Student: The target is a VapC family toxin from a type II toxin-antitoxin system of an unclassified Rhizobium: MSVIIDTNVLVRAIVQDNAEEAERAMAVLAAHEVVIPNQTFCELIWVLGRVYKLSHGELIGVVSAWSDTEGVVVDTAAVAAGLAIMKRGGDFADGIVAFEGRRMGGSVLATFDRRAARILADEGNECILV

The starting binder is a nanobody, numbered sequentially along its chain: QVQLVESGGGSVQAGGSLRLSCAASGYISSDATFGWFRQAPGKEREGVAALSRRTGSTYYADSVKGRFTVSLDNAKNTVYLQMNSLKPEDTALYYCAASRRQLFPVFLVRNFEYWGQGTQVTVSA

Co-folded model of the target and the binder:
């Protein structure tokens, strides 16, 4: 049985600040093939960065570790796009948004964020700064 | 009480190899996670590699994948970090760490209760 995992299950397993909840989360992850949707990944990275103050390098490590784990299914192409943006100092979610938008037929990402647009453009994502 | 003692650090030229050892004493849970961390001057401590005692699963930072190998000798209670193809950017103080709990699959500084004092690795160009 493949299980779709939400953000909080992953937060409990990774942060381990509540031993009982962490143990239950780990048990689910060990017992099943798990699926991590792009939205769950984006929410997880935001929570770990903003709430738990993980460094940018630690956040890259989280995405990489989960996408390389046996029994964990991710959107490999989208996650790779998100990681590429992170390795340039950008936000994982910006890479996911650009990738998913192109998959849906979009060609240019409109954004107010000048820094994000520059990083996205460096990875070949055409942007319009608004 | 758990004590961790690192050894095997030193100086090497780029492209060289070093093997770090971490001797653990005291009781260590069968669910323990062992980790190697490093800290370069002016930078935050970062995870390098980790190993689950219970499952034998290993994890590596992207910057060291394919070059570093973590292993455990249960009979000696010793964790090893084999570092090959060393680069100047691998220069850092390397720490052995242990957690009483299984950590999946991520190794955060905050998750480790026990720490060694560190061993210096210096890689010259």
């Amino acid at each position: 049985m493949s299980v779709i995992i939400d953000t909080n299950v992953l937060v409990r397993a990774i942060v381990q600040d509540n031993a009982e909840e962490a143990e239950r989360a780990m048990a689910v992850l060990a017992a099943h093939e798990v699926v991590i949707p792009n939205q769950t990944f984006c929410e997880l990275i935001w929570v770990l960065g903003r709430v738990y103050k993980l460094s940018h390098g630690e956040l890259i490590g989280v995405v990489s570790a989960w996408s390389d784990t046996e029994g964990v299914v991710v959107d490999t192409a989208a996650v790779a796009a998100g990681l590429a943006i992170m390795k340039r100092g950008g936000d994982f979610a910006d890479g996911i948004v650009a990738f998913e938008g192109r998959r849906m037929g979009g060609s240019v990402l409109a954004t107010f964020d000048r820094r994000a647009a520059r990083i996205l453009a460096d990875e070949g994502n055409e942007c319009i700064l608004v | 009480q758990v004590q961790l003692v690192e050894s095997g650090g030193g100086s090497v030229q780029a492209g060289g190899s070093l093997r770090l050892s971490c001797a653990a004493s005291g009781y260590i849970s069968s669910d323990a996670t062992f980790g190697w961390f490093r800290q370069a001057p002016g930078k935050e401590r970062e995870g390098v590699a980790a190993l689950s005692r219970r499952t034998g699963s290993t994890y590596y930072a992207d910057s060291v994948k394919g070059r570093f190998t973590v292993s455990l000798d249960n009979a000696k209670n010793t964790v090893y970090l084999q570092m090959n193809s060393l680069k100047p950017e691998d220069t850092a103080l390397y720490y052995c760490a242990a957690s009483r709990r299984q950590l999946f699959p991520v190794f955060l500084v905050r998750n480790f209760e026990y720490w060694g004092q560190g061993t210096q690795v210096t890689v010259s160009a």

How does it sit?

Tutor: It leads with CDR3 against a largely helical surface. Binder Phe104 lies against target Met26, Trp66 and Thr69, while Leu103, Pro105, Val106 and Leu108 cover target Gln16, Ala65, Val62, Ile14 and Leu54. Framework Asp62 sits near the target's like-charged Asp68. All structures and binding changes here are computed, not measured.

Student: The first round puts valine in place of binder Arg101, tyrosine in place of Leu108 and isoleucine in place of Val109. Arg101 hydrogen-bonds to the backbone of target Gln16, Leu108 covers Ile14 and Leu54, and Val109 grazes Glu58.

Tutor: This is predicted to destabilize the complex greatly. No reliable pose emerges, so the cause is unclear. The starting design remains the parent, our best so far.

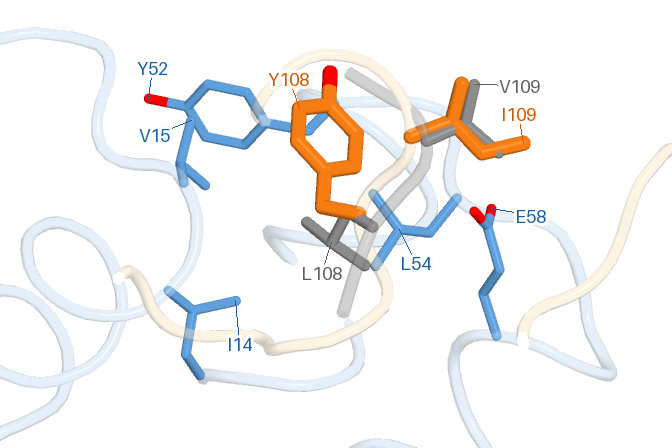
Tyr108 and Ile109 overlaid on the parent's pose near target Ile14, Leu54 and Glu58, with old side chains gray, new ones orange and target residues blue. In every panel, a dashed line is a polar contact in that particular model; the text goes by what most predictions agree on, which may be fewer bonds.

Student: What about valine in place of Phe104, which touches target Met26, Trp66 and Thr69, and proline in place of Val106, which touches Val62?

Tutor: The modelled interface improves, making this the parent. Val104 keeps target Met26 and Trp66, Pro106 has no lasting contact, and binder Phe107 gains target Gly61. Proline may help by restricting the loop's shape, though the substitutions aren't tested separately.

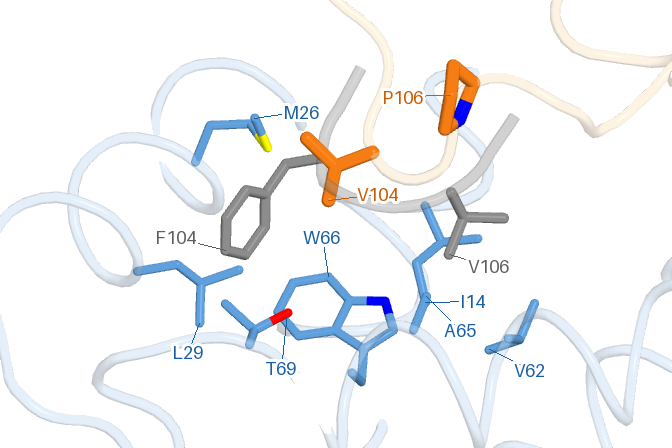
Val104 and Pro106 with target Met26, Val62 and Trp66.

Student: Next is tyrosine in place of that Val104, with isoleucine in place of Leu108, now resting on target Leu54 and Glu58.

Tutor: The pair is predicted to bind better and is carried forward. Tyr104 lies against target Ala65 and Trp66, hydrogen-bonding to Thr69 and the Ala65 backbone. Ile108 keeps Leu54; binder Pro105 gains Ala65, while Phe107 loses Gly61. Tyrosine plausibly suits this spot by offering both a ring and a hydroxyl.

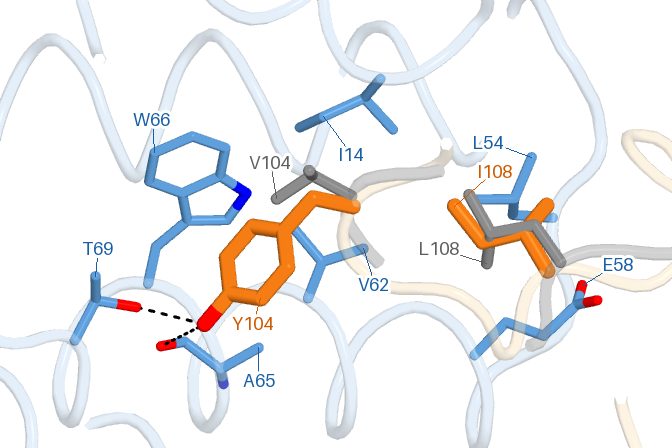
Tyr104 and Ile108 with target Leu54, Ala65, Trp66 and Thr69.

Student: Suppose we put methionine in place of that Tyr104, alanine in place of Pro105 and tyrosine in place of Ile108? Pro105 touches target Ile14, Val62 and Ala65, and Ile108 touches Leu54.

Tutor: That is a much poorer predicted binder. Met104 meets target Ala13, Ile14 and Trp66, Tyr108 keeps Leu54, and binder Asp62 gains a salt bridge to target Lys87. But tyrosine's hydrogen bonds at 104 go and Ala105 only skims Ile14 and Val62, which may outweigh the gains.

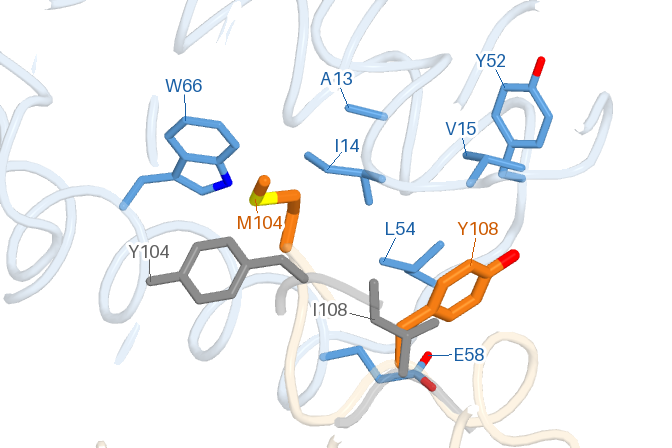
Met104 and Tyr108 with target Ala13, Ile14, Leu54 and Trp66.

Student: From the same parent and contacts, how about alanine in place of Tyr104 and isoleucine in place of Pro105?

Tutor: This is predicted to be tolerated, with no clear change, so the parent stays. Ala104 touches only target Ala13, but Ile105 spans Ile14, Val62 and Trp66, and binder Gln102 gains a backbone hydrogen bond to target Gln16. These gains may offset the missing ring.

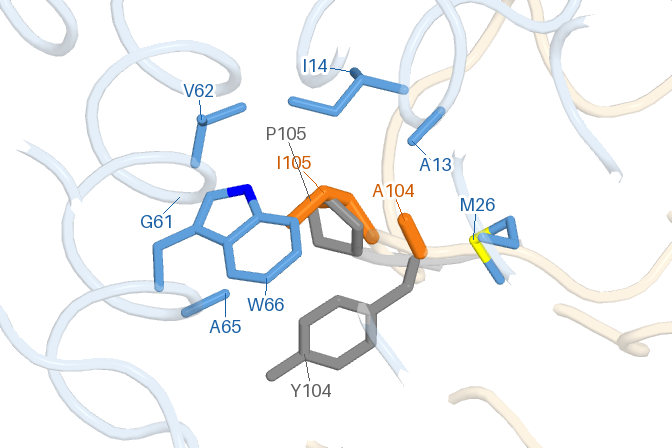
Ala104 and Ile105 with target Ala13, Ile14, Val62 and Trp66.

Student: Now take methionine in place of Arg101, proline in place of Leu103 and isoleucine in place of Pro105. Arg101 only brushes target Gln16 and Ala19, Leu103 rests on Gln16, and Pro105 on Ile14, Val62 and Ala65.

Tutor: Together they are predicted to stabilize the complex greatly, giving a new parent. Met101 lies along target Gln16, Ala19 and Ala22, Pro103 grazes Gln16, and Ile105 covers Ile14 and Val62. Tyr104 gives up its hydrogen bonds and sits against target Ala13, Met26, Leu29 and Trp66. Binder Gln102 hydrogen-bonds through its backbone to target Gln16, and framework Glu44 meets target Ser55. Better nonpolar burial is a likely reason, though no one substitution can be credited.

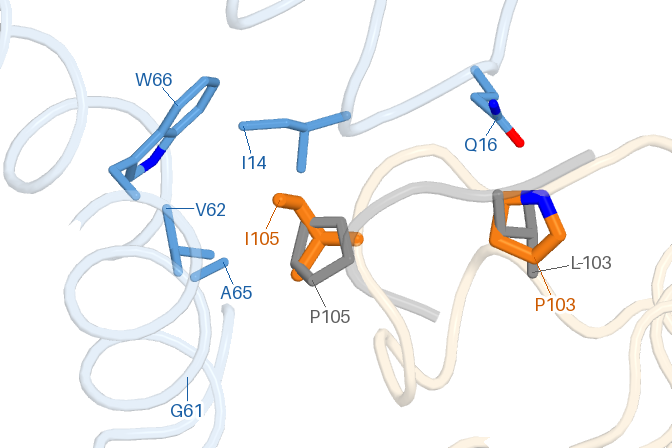
Ile105 and Pro103 with target Ile14, Gln16 and Val62.

Student: What happens with alanine in place of Tyr104, in that nonpolar pocket, and proline in place of Ile105, on target Ile14 and Val62?

Tutor: The modelled interface deteriorates sharply, leaving no dependable pose. Alanine is tolerated earlier alongside Ile105, so shrinking both neighbours may remove too much nonpolar surface.

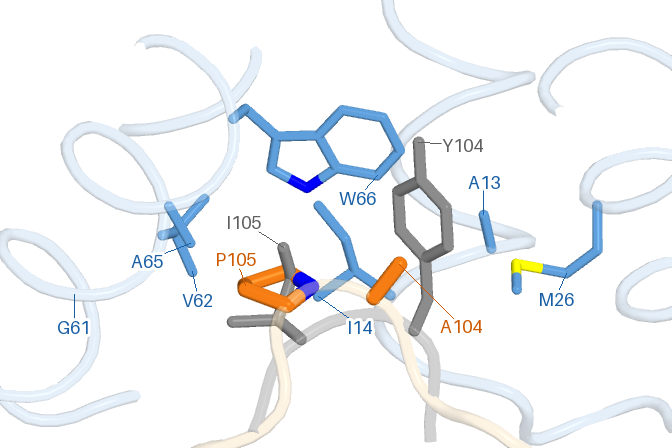
Ala104 and Pro105 with target Ala13, Ile14, Met26 and Trp66.

Student: Another round has aspartate in place of Tyr104, threonine in place of Ile105 and threonine in place of Asn111. The first two occupy those nonpolar sites; Asn111 hydrogen-bonds to the backbone of target Ile14 and Val15.

Tutor: The set is predicted to be very damaging, and its placement is uncertain. Burying a charge is generally costly, and threonine may be too polar at 105 or unable to reproduce asparagine's bonds at 111.

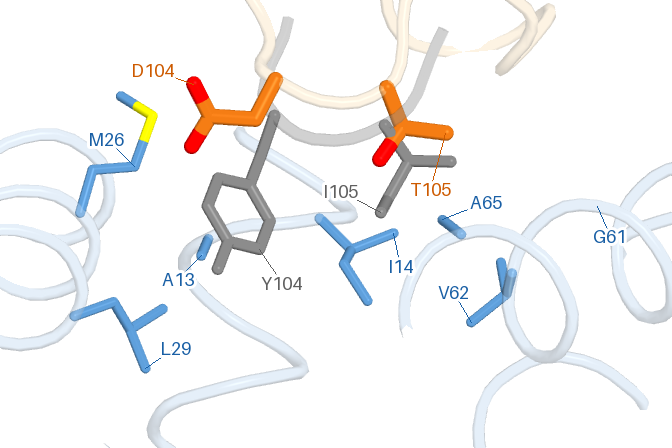
Asp104 and Thr105 overlaid on the parent's pose near target Ile14, Met26 and Val62.

Student: And leucine in place of the pocket's Tyr104, with valine in place of Ile108, which touches target Leu54?

Tutor: It is predicted to bind far worse, with no trustworthy pose. Both replacements are nonpolar but smaller, so they may underfill their sites.

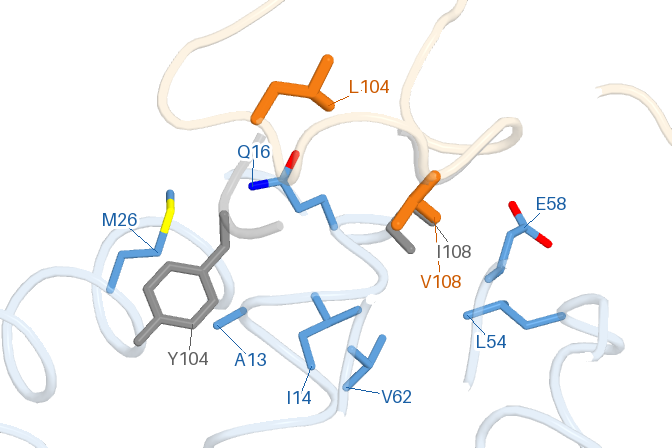
Leu104 and Val108 overlaid on the parent's pose near target Ala13, Met26 and Leu54.

Student: Consider isoleucine in place of Met101 and lysine in place of Arg110. Met101 touches target Gln16, Ala19 and Ala22; Arg110 leans on Val15 and hydrogen-bonds to the Tyr52 backbone.

Tutor: These are predicted to destabilize the complex severely, and no convincing pose remains. Isoleucine lacks methionine's flexible reach, and lysine keeps the charge without arginine's flat, hydrogen-bonding guanidinium group. Either could matter.

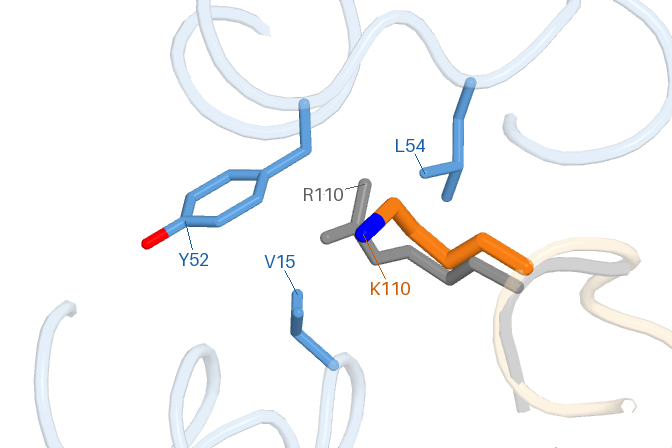
Lys110 with target Val15, Tyr52 and Leu54.

Student: What of tyrosine in place of Gln102, whose backbone bonds to target Gln16, and glutamine in place of the pocket's Tyr104?

Tutor: This makes a far poorer predicted binder, without a credible pose. A polar amide probably suits the pocket badly. A backbone bond need not depend on the side chain, so the effect at 102 is unclear.

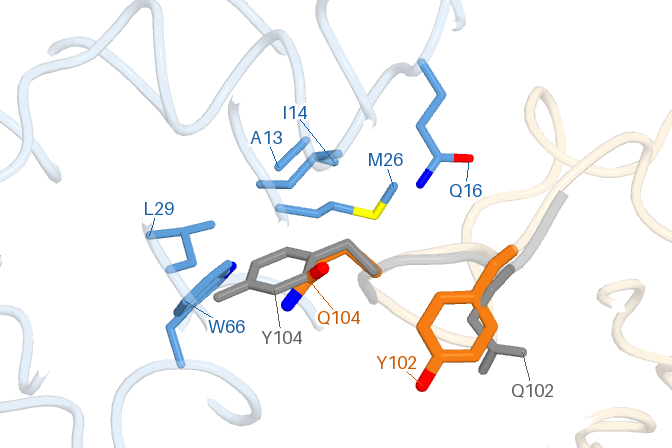
Gln104 and Tyr102 with target Gln16, Met26 and Trp66.

Student: Then leucine in place of Pro103, which grazes target Gln16, and leucine in place of the pocket's Tyr104?

Tutor: The modelled interface deteriorates. Leu103 only skims target Gln16 and Met26, while Leu104 keeps Ala13 and Trp66 but loses Met26 and Leu29, suggesting an incompletely filled pocket. Binder Glu44 also loses target Ser55, and Val109 stops packing against target Glu58.

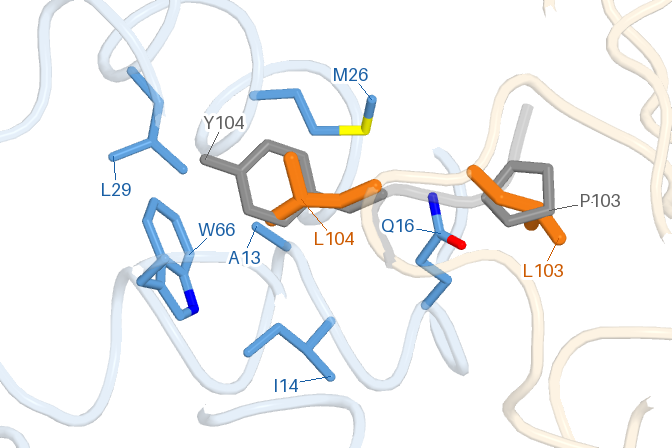
Leu104 and Leu103 with target Ala13, Gln16, Met26 and Trp66.

Student: How does asparagine in place of Tyr104 fare, with asparagine in place of Arg110? One sits in the pocket, the other against target Val15 and Tyr52.

Tutor: They are predicted to be highly damaging, and the binder cannot be placed reliably. Asparagine is probably too small and polar for the pocket, and may fall short of the Tyr52 backbone from 110.

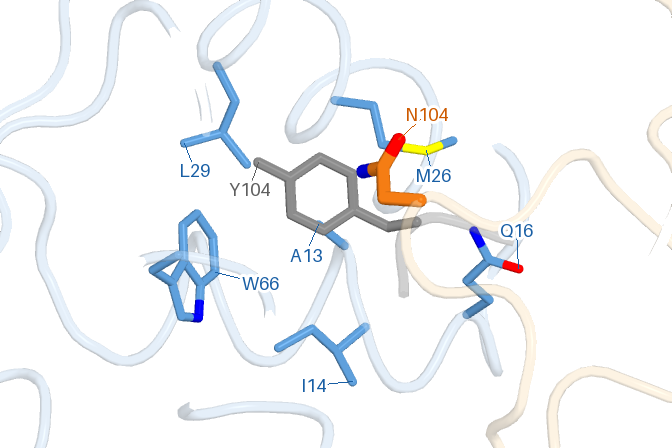
Asn104 overlaid on the parent's pose near target Ala13, Met26, Leu29 and Trp66.

Student: What about tryptophan in place of the pocket's Tyr104, and arginine in place of Val109? Val109 rests on target Glu58 and hydrogen-bonds to it through its backbone.

Tutor: The variant is predicted to bind worse. Trp104 keeps tyrosine's partners, and Arg109 adds a salt bridge to target Glu58 and a hydrogen bond to Ser55. However, binder Asn111 loses its bond to target Val15, and Glu44 its packing against Ser55. The bulkier residues may shift the binder, but the contacts don't fully explain the result.

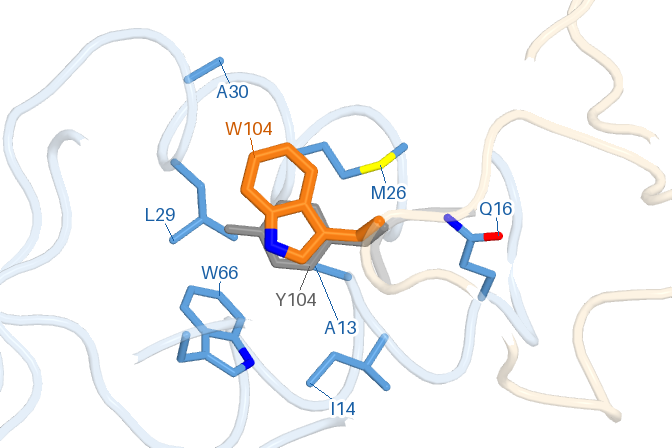
Trp104 with target Ala13, Met26, Leu29 and Trp66.

Student: Take threonine in place of Gln102, tryptophan in place of Ile108 and asparagine in place of Val109. The old residues contact target Gln16, Leu54 and Glu58, respectively.

Tutor: Predicted binding is far worse, with no settled pose. Tryptophan may crowd target Leu54. Both rounds with tyrosine at 108 also fare badly, though always with other substitutions.

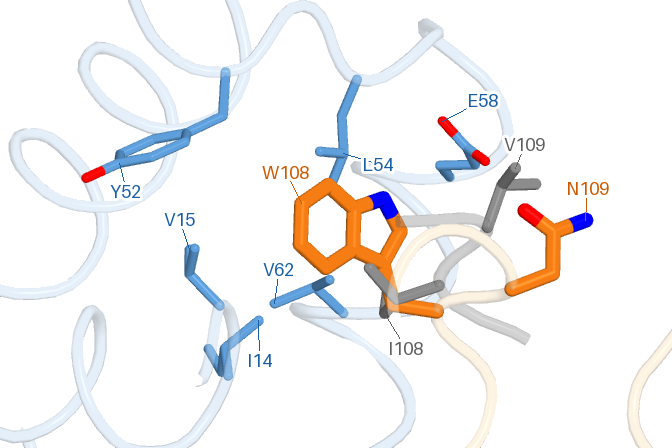
Trp108 and Asn109 with target Leu54, Glu58 and Val62.

Student: And leucine in place of Pro103, beside target Gln16, with alanine in place of the pocket's Tyr104?

Tutor: The modelled interface deteriorates greatly. Leu103 skims target Gln16 and Met26, and Ala104 reaches only Ala13 and Ile14. Binder Gln102 gains Met26, but Arg110 loses its bond to target Tyr52, and packing against Ser55 and Glu58 lapses. This differs from the double-leucine round only at 104 and falls further, suggesting that filling the pocket matters here.

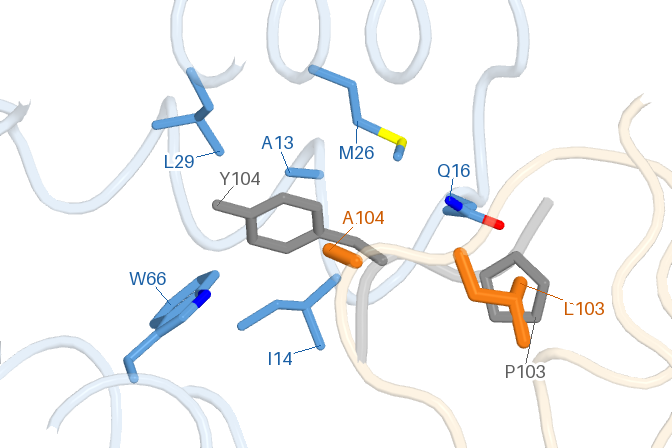
Ala104 and Leu103 with target Ala13, Ile14, Gln16 and Met26.

Student: Which design is best overall?

Tutor: The parent from round six, carrying Met101, Pro103, Tyr104, Ile105, Pro106 and Ile108. It has a confidently modelled interface and is predicted to bind far better than the start: QVQLVESGGGSVQAGGSLRLSCAASGYISSDATFGWFRQAPGKEREGVAALSRRTGSTYYADSVKGRFTVSLDNAKNTVYLQMNSLKPEDTALYYCAASRMQPYIPFIVRNFEYWGQGTQVTVSA

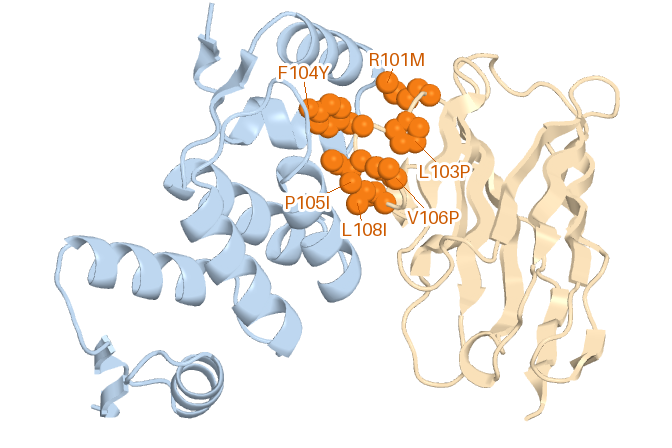
The whole final complex, target pale blue and binder pale orange, with side chains that differ from the start as orange spheres.

Student: So what does this target want from a binder?

Tutor: The predictions favor a CDR3 with well-fitted nonpolar side chains: tyrosine at 104 against target Ala13, Met26, Leu29 and Trp66, isoleucine at 105 on Ile14 and Val62, methionine at 101 along Gln16, Ala19 and Ala22, and isoleucine at 108 on Leu54. Prolines at 103 and 106 may shape the loop. Around these, binder Arg110 and Asn111 hydrogen-bond to the target's backbone, the backbones of Gln102 and Val109 bond to target Gln16 and Glu58, and framework Glu44 bonds to target Ser55.

They disfavor small or polar residues at 104 in this final loop, shrinking 105, aromatics at 108 and replacing Arg110, and an added salt bridge does not guarantee a gain. Because substitutions come in groups, these preferences for individual positions remain inferences.